The target was a class IV aminotransferase from Dyadobacter, possibly a single domain of the full protein. The site in question combined a helical stretch with neighbouring strands and loops, and the binder was a nanobody. All structures and binding outcomes here came from computer prediction, and none was measured at the bench.

Target sequence: MLCLETICIENRELKNLSYHEARLNKTRRELWGYEDEWDLNALLKVPDHVTESMHKCRVVYSKGIDKIQWEPYSPRAIRKIRRVYDDEIDYRYKYDNRDALNTLFAQRGDADEILIIKNGLVTDSNYCNVAFFDGTRWLTPASPLLPGTRRAHLLDEGIIQTAEIRESDIAKFSRIRLFNAMVDWAHAATLDVSLIA

Starting nanobody: QVQLQESGGGLVQAGGSLRLSCAASGRISSNFVFGWFRQAPGKEREFVTAISYSGRSTNYADSVKGRFTISRDNAKNTAYLQMNSLKPEDTAVYYCAGLNPFPGGSRGDYDYWGQGTQVTVSS

The predicted pose of the binder on its target:
């Protein structure tokens, strides 16, 4: 069993590294009982071939580092979201195996993304945490599938707040915003909730 | 690029069974997902079922649960859809679909579609 961290690189700089490090060290302790703590700043050096454009760094790990991959990244446009349902999905750690998420994502048809409903509650998209606008505040599901690193940062800064969000509550909000480690809050895809089918 | 070829469609009486096949060729990732969609006349294409590369994750539309079973043979890059207890409502063109994610990538060409195979269930 392997886990991964997906780290944004812009202008050859690793972004939010302290949040990725905290999650990685917590995962290794909780999932496998490893108590040594890694310093990602010491372990990761941006290779010379990485340009100033946006890149993704994938760190695949367990007891040790299995591999580190560096790839160009371009965000996809998101214009339509499809609801999908899975009451049994378990993604509480960022597993390298995405079998369950991939089969859900395959259900999107002509949509660009999915919104995963678990036991009647809104959780995550395939690639993102989500937040909903109620006219005053941005609210994020209290029980996501995976607590993302950017979600943690936005909560610490008070930009988003947690709430229990039922599927039936979606129509009470005006907007949904999808965000992850690669897509910052200011530039995150933001849609009218009517585009969630 | 990935190409998908369906086979096994036809005419069957209500209560009967059919088995569809979808052979994939080209560059297949170790995360490749097979899916089946269907489109009845005058309706939007709807999801039927999907199976992960490992075969351990499957999803079914509620309308087919308990009657349809998806499986795959990775040595042949082929998926199968066993359709039992067929109803006239199952009449549609059935499309094989594929999701071929590249590791770590936001690269295009995630979705591939076959040409479709007609399934007709007579009452």
């Amino acid at each position: 069993m392997l886990c991964l961290e997906t780290i944004c690189i812009e202008n050859r700089e690793l972004k939010n590294l302290s949040y990725h490090e905290a999650r990685l060290n917590k995962t290794r302790r909780e999932l496998w009982g490893y108590e040594d703590e890694w310093d990602l700043n010491a372990l990761l050096k941006v290779p010379d071939h990485v340009t100033e454009s946006m890149h993704k760094c994938r760190v695949v790990y367990s007891k040790g580092i299995d591999k580190i991959q560096w790839e160009p990244y371009s965000p996809r446009a998101i214009r339509k979201i499809r609801r999908v349902y899975d009451d049994e999905i378990d993604y509480r750690y960022k597993y390298d195996n995405r079998d369950a998420l991939n089969t859900l994502f395959a259900q999107r048809g002509d949509a660009d993304e999915i919104l995963i409903i678990k036991n009647g509650l809104v959780t995550d998209s395939n690639y993102c945490n989500v937040a909903f606008f109620d006219g005053t505040r941005w609210l994020t599901p209290a029980s996501p599938l995976l607590p993302g690193t950017r979600r943690a940062h936005l909560l610490d800064e008070g930009i988003i707040q947690t709430a229990e969000i039922r599927e039936s509550d979606i129509a009470k909000f005006s907007r949904i915003r999808l965000f992850n480690a690669m897509v910052d809050w200011a530039h995150a895809a933001t849609l009218d909730v009517s585009l969630i089918a | 690029q990935v190409q998908l070829q369906e086979s096994g469609g036809g005419l069957v009486q209500a209560g009967g069974s059919l088995r569809l096949s979808c052979a994939a060729s080209g560059r297949i990732s170790s995360n490749f997902v097979f899916g089946w969609f269907r489109q009845a006349p005058g309706k939007e294409r709807e999801f039927v079922t999907a199976i992960s590369y490992s075969g351990r994750s499957t999803n079914y539309a509620d309308s087919v649960k308990g009657r349809f079973t998806i499986s795959r043979d990775n040595a042949k890059n082929t998926a199968y859809l066993q359709m039992n207890s067929l109803k006239p409502e199952d009449t549609a063109v059935y499309y094989c679909a594929g999701l071929n994610p590249f590791p770590g990538g936001s690269r295009g060409d995630y979705d591939y579609w076959g040409q479709g195979t007609q399934v007709t269930v007579s009452s």

Residues are numbered sequentially along each chain, not by an antibody scheme, and edits always refer to the binder. At the start, the binder's CDR2 lay against target Asp99 and Thr103, its framework covered target Gln107, and its CDR3 reached target Tyr73, Ser74, Phe105 and Arg108.

## Step 1: Three sites in CDR3

Variant Asn100→His/Gly104→Glu/Gly108→Asp showed a predicted gain in affinity and became the working design. Binder Gly104 had only grazed the target. Glutamate there hydrogen-bonded to target Thr6, formed a salt bridge with Lys94, packed against Thr6, Tyr73 and Met182, and bonded to Tyr73 through its backbone. Binder positions 100 and 108 made no lasting contact before or after. Glu104 was thus the likeliest contributor, although this step did not isolate it.

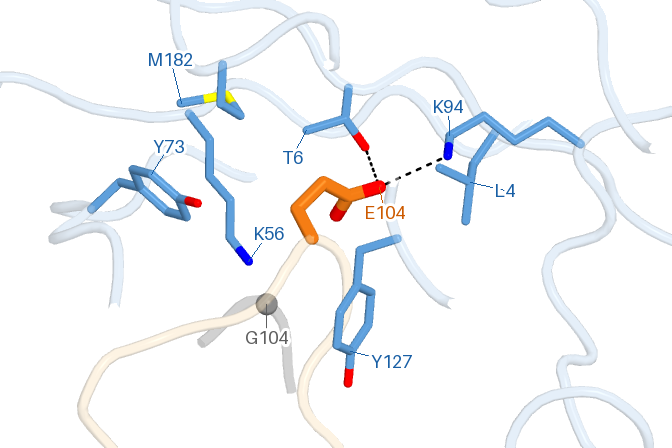
Gly104→Glu near target Thr6, Tyr73 and Lys94, with the old side chain gray, the new one orange and target residues blue. Dashes in these pictures mark polar contacts in a single prediction; the text follows the consensus of the predictions, so the two can differ.

## Step 2: Positions 50 and 56

When Ala50→Tyr/Arg56→His was introduced, the prediction was much looser binding, with no reliable docked arrangement. Binder Ala50 had just brushed target Thr103 and Ala106, and binder Arg56 had brushed target Asp99. A tyrosine ring may have been too large to fit against the helix.

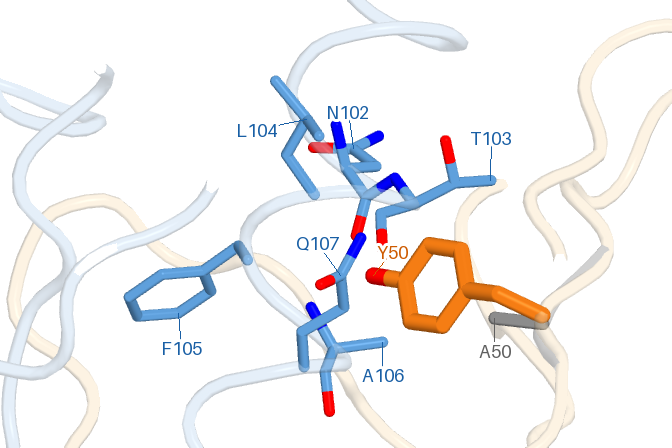
Ala50→Tyr laid onto the earlier pose, beside target Thr103 and Ala106.

## Step 3: CDR1 and CDR2

In the Val33→Pro/Ser52→Tyr/Ser54→Lys variant, predicted recognition was far poorer than in the working design, and the binder could not be placed with confidence. Binder Val33 had rested on target Asn102, while both serines had engaged target Asp99, Ser54 by a hydrogen bond. Longer side chains could have crowded that aspartate, and proline could have distorted CDR1.

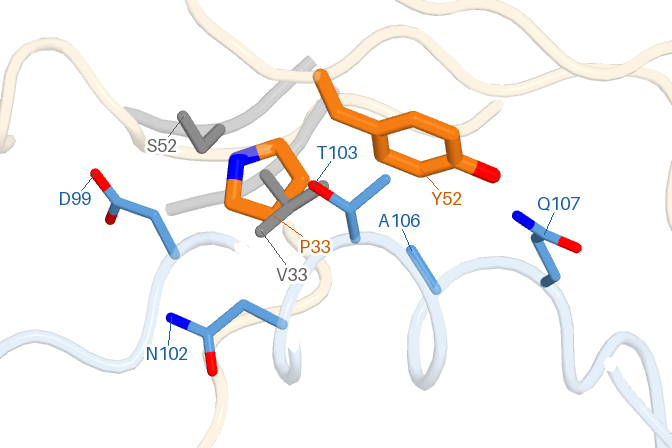
Ser52→Tyr and Val33→Pro near target Asp99, Asn102 and Thr103.

## Step 4: The proline at 101

For this binder, Pro101→Ala was predicted to hinder binding. The proline had packed against target Asn102, whereas alanine hardly reached it. Binder Pro103 gained packing on target Arg98 but lost its backbone hydrogen bond to target Lys56. The ring at 101 probably supplied both a contact surface and a restraint on the loop.

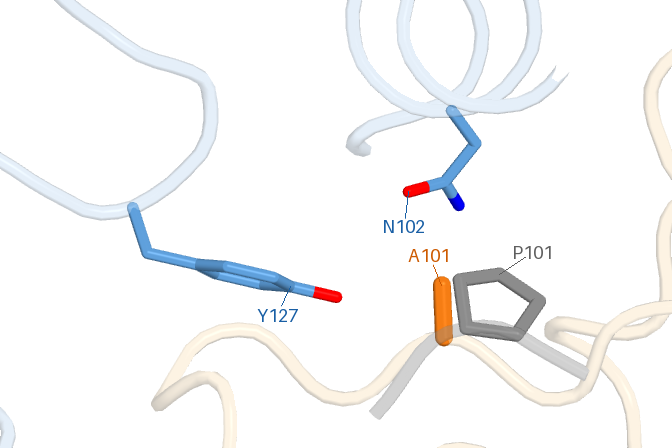
Pro101→Ala beside target Asn102 and Tyr127.

## Step 5: Positions 52, 103 and 105

Variant Ser52→Arg/Pro103→Asn/Gly105→Ser showed a large predicted loss in affinity and yielded no trustworthy complex. Arginine might seem a natural partner for target Asp99, but it needs far more room than serine. Replacing binder Pro103, whose backbone had bonded to target Lys56, and the flexible Gly105 could also have reshaped CDR3.

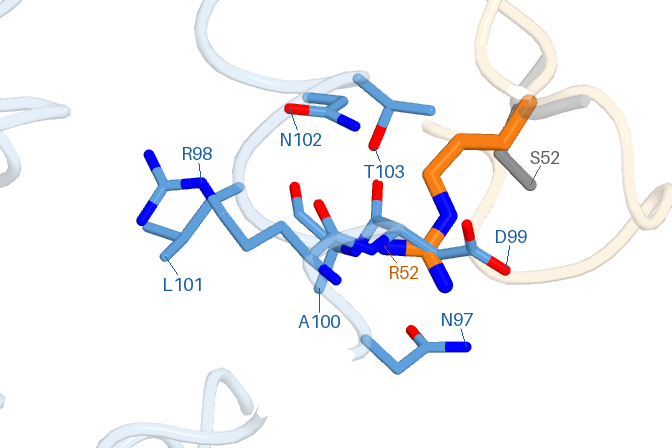
Ser52→Arg laid onto the earlier pose, near target Asp99 and Thr103.

## Step 6: An amide at 104

With Glu104→Gln introduced, modelled binding was looser. Glutamine packed against target Thr6 and Lys56, but the hydrogen bonds to Thr6 and Tyr73 and the salt bridge to Lys94 were gone. Because the two side chains are nearly the same size, this single edit suggested that the negative charge mattered.

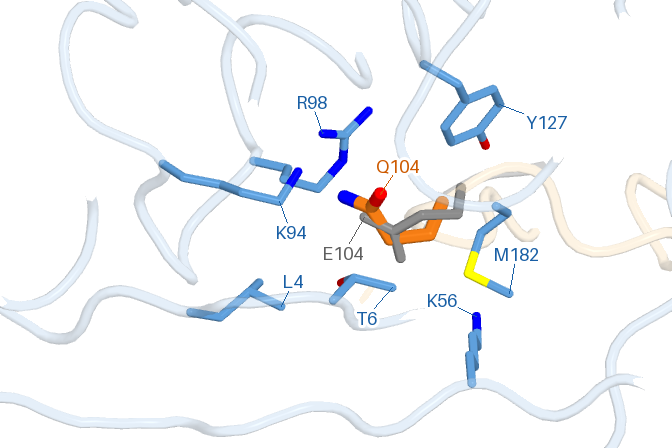
Glu104→Gln among target Thr6, Lys56 and Lys94.

## Step 7: One edit in each CDR

In the Val33→Ser/Ser52→Gln/Phe102→Tyr variant, computed recognition fell far below that of the working design, leaving no dependable pose. The edits shrank the binder side chain on target Asn102, lengthened the one on target Asp99, and added a hydroxyl near target Tyr127. Their effects could not be separated.

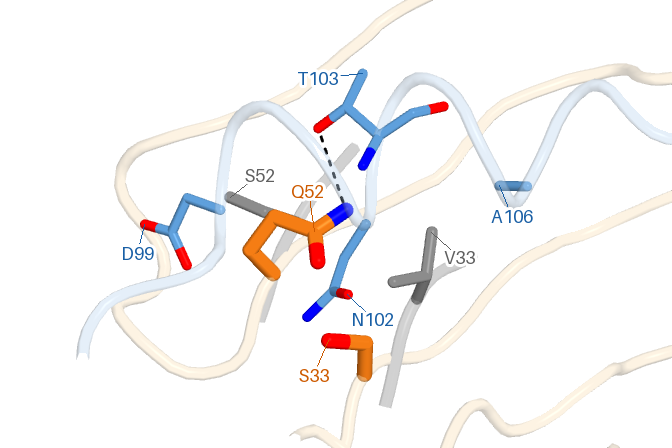
Ser52→Gln and Val33→Ser near target Asp99 and Asn102.

## Step 8: Positions 34, 104 and 108

Phe34→Met/Glu104→Ser/Asp108→Ser hindered predicted binding. Short, neutral Ser104 kept none of the glutamate's contacts, and other CDR3 links to target Lys56, Ser74 and Arg76 also disappeared. Binder position 34 stayed off the interface, and Ser108 only skimmed target Arg76, so the change at 104 was the most plausible cause.

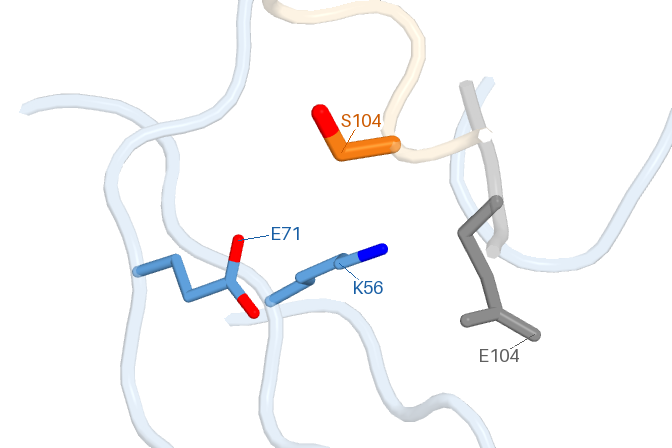
Glu104→Ser near target Lys56 and Glu71, with the old binder laid onto the new pose.

## Step 9: The side chain at 102

Variant Phe102→Ser gave a computed gain in affinity and was carried forward. Both residues bonded to target Tyr127 through the backbone, so that link did not need the ring. Binder Glu104 gave up packing on target Met182 but gained packing on Lys56 and a salt bridge to Arg58. Removing the bulky ring may have let the loop settle closer to these basic residues.

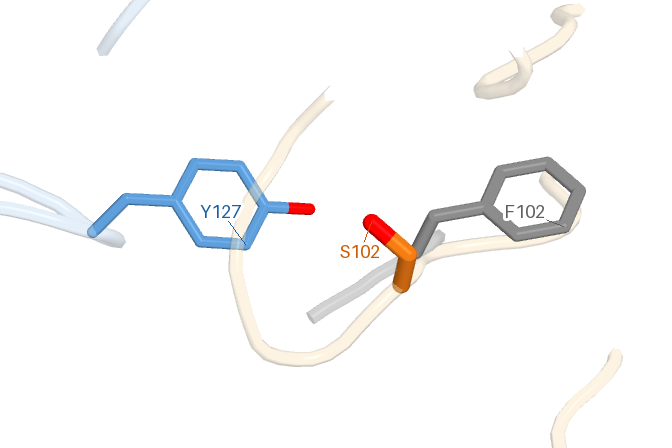
Phe102→Ser beside target Tyr127.

## Step 10: Positions 52, 57 and 101

Introducing Ser52→Arg/Ser57→Gly/Pro101→Thr led to far looser predicted binding, with no credible placement. Both binder serines had lain against target Asp99, and the proline against target Asn102. Losing Pro101 had already been costly in step 4, so the arginine could not be blamed alone.

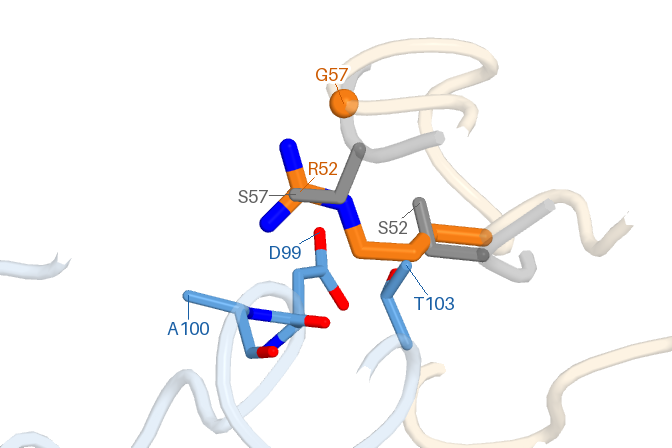
Ser52→Arg and Ser57→Gly near target Asp99, Ala100 and Thr103.

## Step 11: Serine 57 and two acids

In the Ser57→Gly/Glu104→Val/Asp111→Glu variant, predicted recognition was much poorer, and docking was uncertain. Valine could not reproduce the salt bridges from binder Glu104 to target Lys56 and Arg58. Glycine removed a side chain from target Asp99, and the longer acid at binder position 111 may have disturbed its pairing with target Arg108.

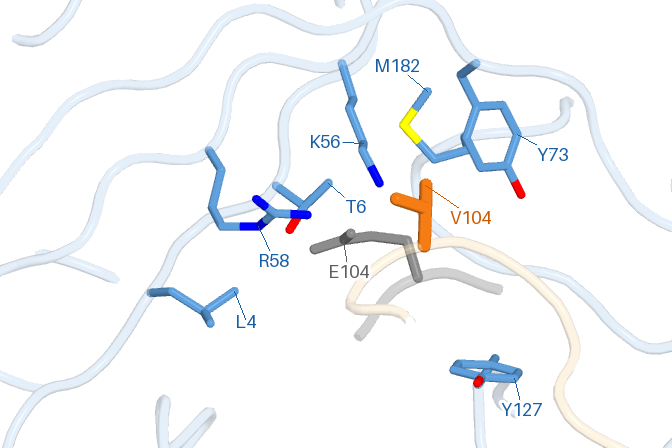
Glu104→Val laid onto the earlier pose, among target Thr6, Lys56 and Arg58.

## Step 12: Positions 52 and 104

For this binder, Ser52→Asn/Glu104→Phe was expected to hinder binding severely, and no convincing complex emerged. Phenylalanine put an uncharged ring where a carboxylate had met target Thr6, Lys56 and Arg58. Asparagine added bulk beside target Asp99, and either change might have been enough.

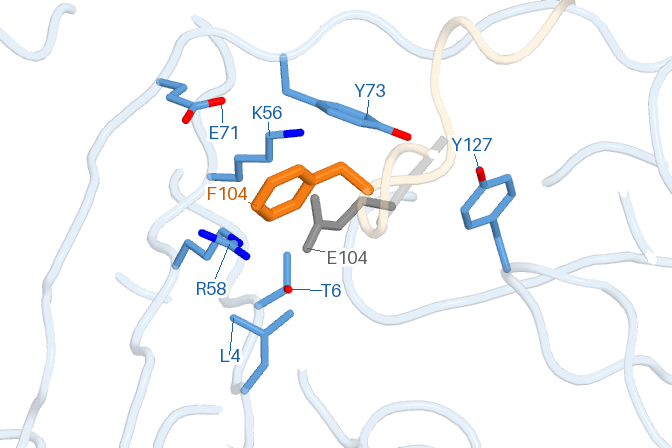
Glu104→Phe among target Thr6, Lys56, Arg58 and Tyr73.

## Step 13: Positions 52, 99 and 102

Variant Ser52→Ala/Leu99→Ile/Ser102→Asn showed essentially no change in predicted affinity and was not adopted. Binder Ala52 still packed on target Asp99, and binder Ile99 still met target Phe105 and Ala106. Binder Asn102 kept the backbone bond to target Tyr127 and added a hydrogen bond to Lys56, while other contacts came and went. Small size therefore seemed more important at 52 than the hydroxyl.

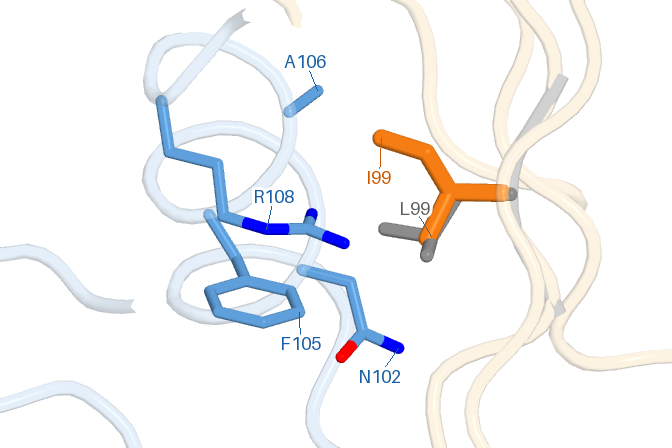
Leu99→Ile beside target Phe105 and Ala106.

## Step 14: Two branched side chains

When Leu99→Ile/Ser102→Val was introduced, modelled binding tightened, and this became the working design. Binder Ile99 packed only on target Ala106, while binder Pro101 took up contact with target Phe105. Binder Val102 kept the backbone bond to target Tyr127, and binder Glu104 traded its salt bridge with target Lys56 for one with Lys94. These shifts suggested a small loop adjustment but did not clearly explain the gain.

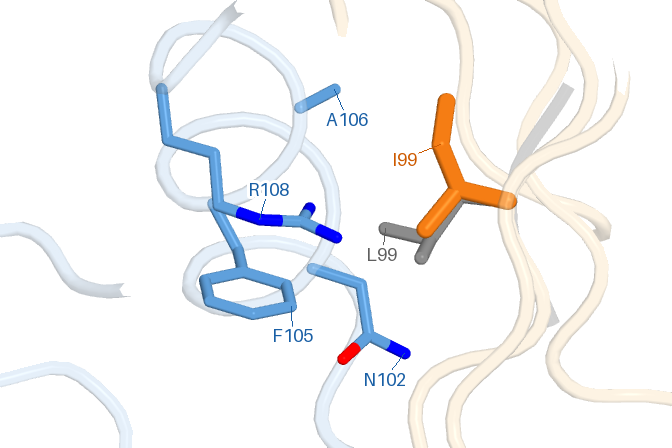
Leu99→Ile near target Asn102, Phe105 and Ala106.

## Step 15: Positions 102, 104 and 107

In the Val102→Phe/Glu104→Gly/Arg107→Ser variant, predicted recognition was far poorer. Backbone hydrogen bonds to target Tyr127, Tyr73 and Ser74 all survived. Side-chain contacts did not: binder position 104 lost target Thr6, Lys94 and Met182, and binder position 107 lost its packing on target Ser74. The backbone links apparently could not compensate, and the ring restored at 102 may have added to the loss.

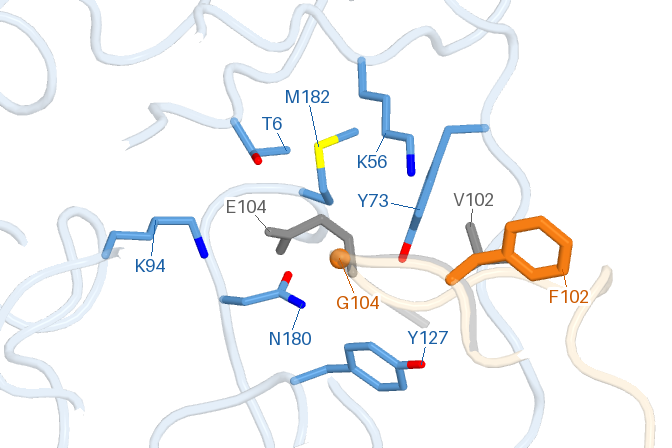
Glu104→Gly and Val102→Phe near target Thr6, Tyr73, Lys94 and Tyr127.

## Step 16: Three polar replacements

Ile99→Asn/Val102→Ser/Tyr110→Gln was predicted to help binding, and all three edits were kept. Binder Asn99 gave up packing on target Ala106, Ser102 retained the bond to target Tyr127, and binder position 110 still made no lasting contact. Binder Pro103 now packed on target Arg58, and Glu104 regained its salt bridge with target Lys56. The benefit seemed indirect and could not be assigned to one edit.

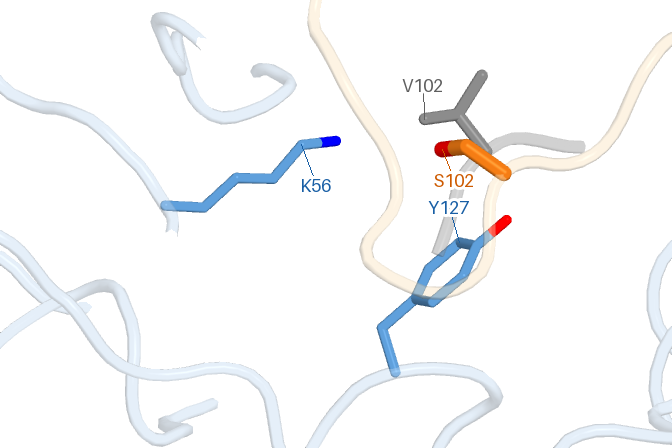
Val102→Ser near target Lys56 and Tyr127.

## Step 17: Two serines

Variant Ser52→His/Ser106→Phe showed a steep predicted loss in affinity, without a well-defined complex. Binder Ser52 had sat against target Asp99, and binder Ser106 had lightly touched target Tyr73, Ser74 and Arg76. Rings may have crowded either place, since a light contact need not mean there is space to fill.

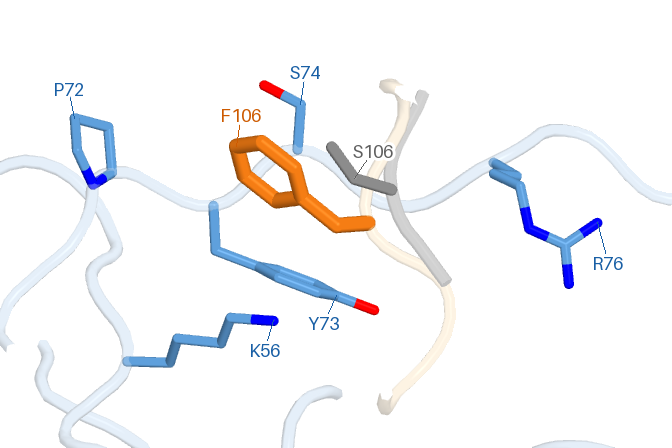
Ser106→Phe near target Tyr73, Ser74 and Arg76.

## Step 18: A shorter acid at 104

With Glu104→Asp introduced, computed binding was looser. Aspartate preserved the salt bridges to target Lys56 and Arg58 but lost both the hydrogen bond and the packing with Thr6. Binder Pro103 also lost contact with target Arg58. Read alongside step 6, this implied that the position needed glutamate's reach as well as its charge.

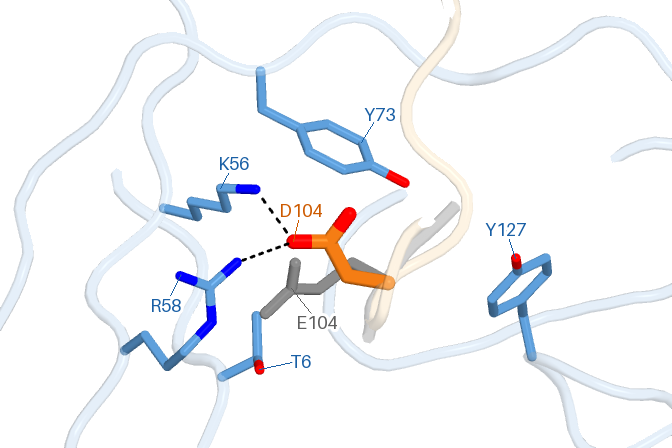
Glu104→Asp among target Thr6, Lys56, Arg58 and Tyr73.

## What the predictions favored

The best design overall came from step 16. It had a confidently modelled interface and was predicted to bind far better than the start. Its net edits, all in CDR3, were Leu99→Asn/Asn100→His/Phe102→Ser/Gly104→Glu/Gly108→Asp/Tyr110→Gln.

Final nanobody: QVQLQESGGGLVQAGGSLRLSCAASGRISSNFVFGWFRQAPGKEREFVTAISYSGRSTNYADSVKGRFTISRDNAKNTAYLQMNSLKPEDTAVYYCAGNHPSPEGSRDDQDYWGQGTQVTVSS

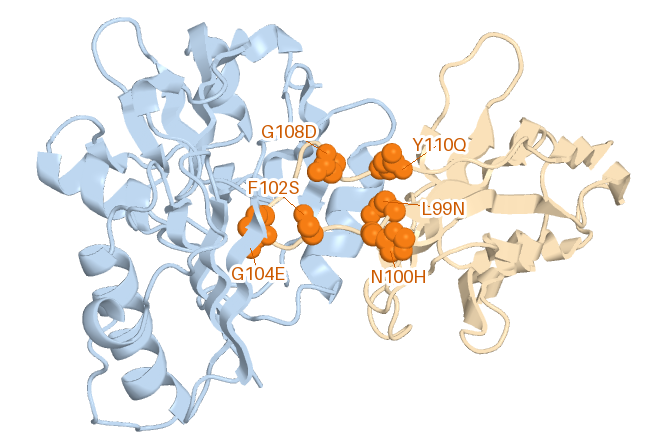
The final complex, with the target pale blue, the binder pale orange and the side chains that differ from the start as orange spheres.

The clearest preference was for glutamate at binder position 104, long enough to reach target Thr6 while pairing with Lys56 and Arg58. Around it, the predictions favored proline at 101 against target Asn102, and a modest side chain such as serine at 102, where the backbone bonded to target Tyr127. The best design also retained binder Gly105 and Arg107 along target Tyr73 and Ser74, Asp111 paired with target Arg108, and framework Phe37 and Phe47 on target Gly109 and Gln107.

On the helix, the predictions favored keeping the binder's Ser52, Ser54, Ser57 and Asn59, which together engaged target Asp99 and Thr103. Every variant with a larger residue at 52 fared badly, though each carried other edits too. The changes to avoid, on this computed evidence, were added bulk near target Asp99, an aromatic ring at binder position 102, loss of Pro101, and any shortening or neutralizing of Glu104.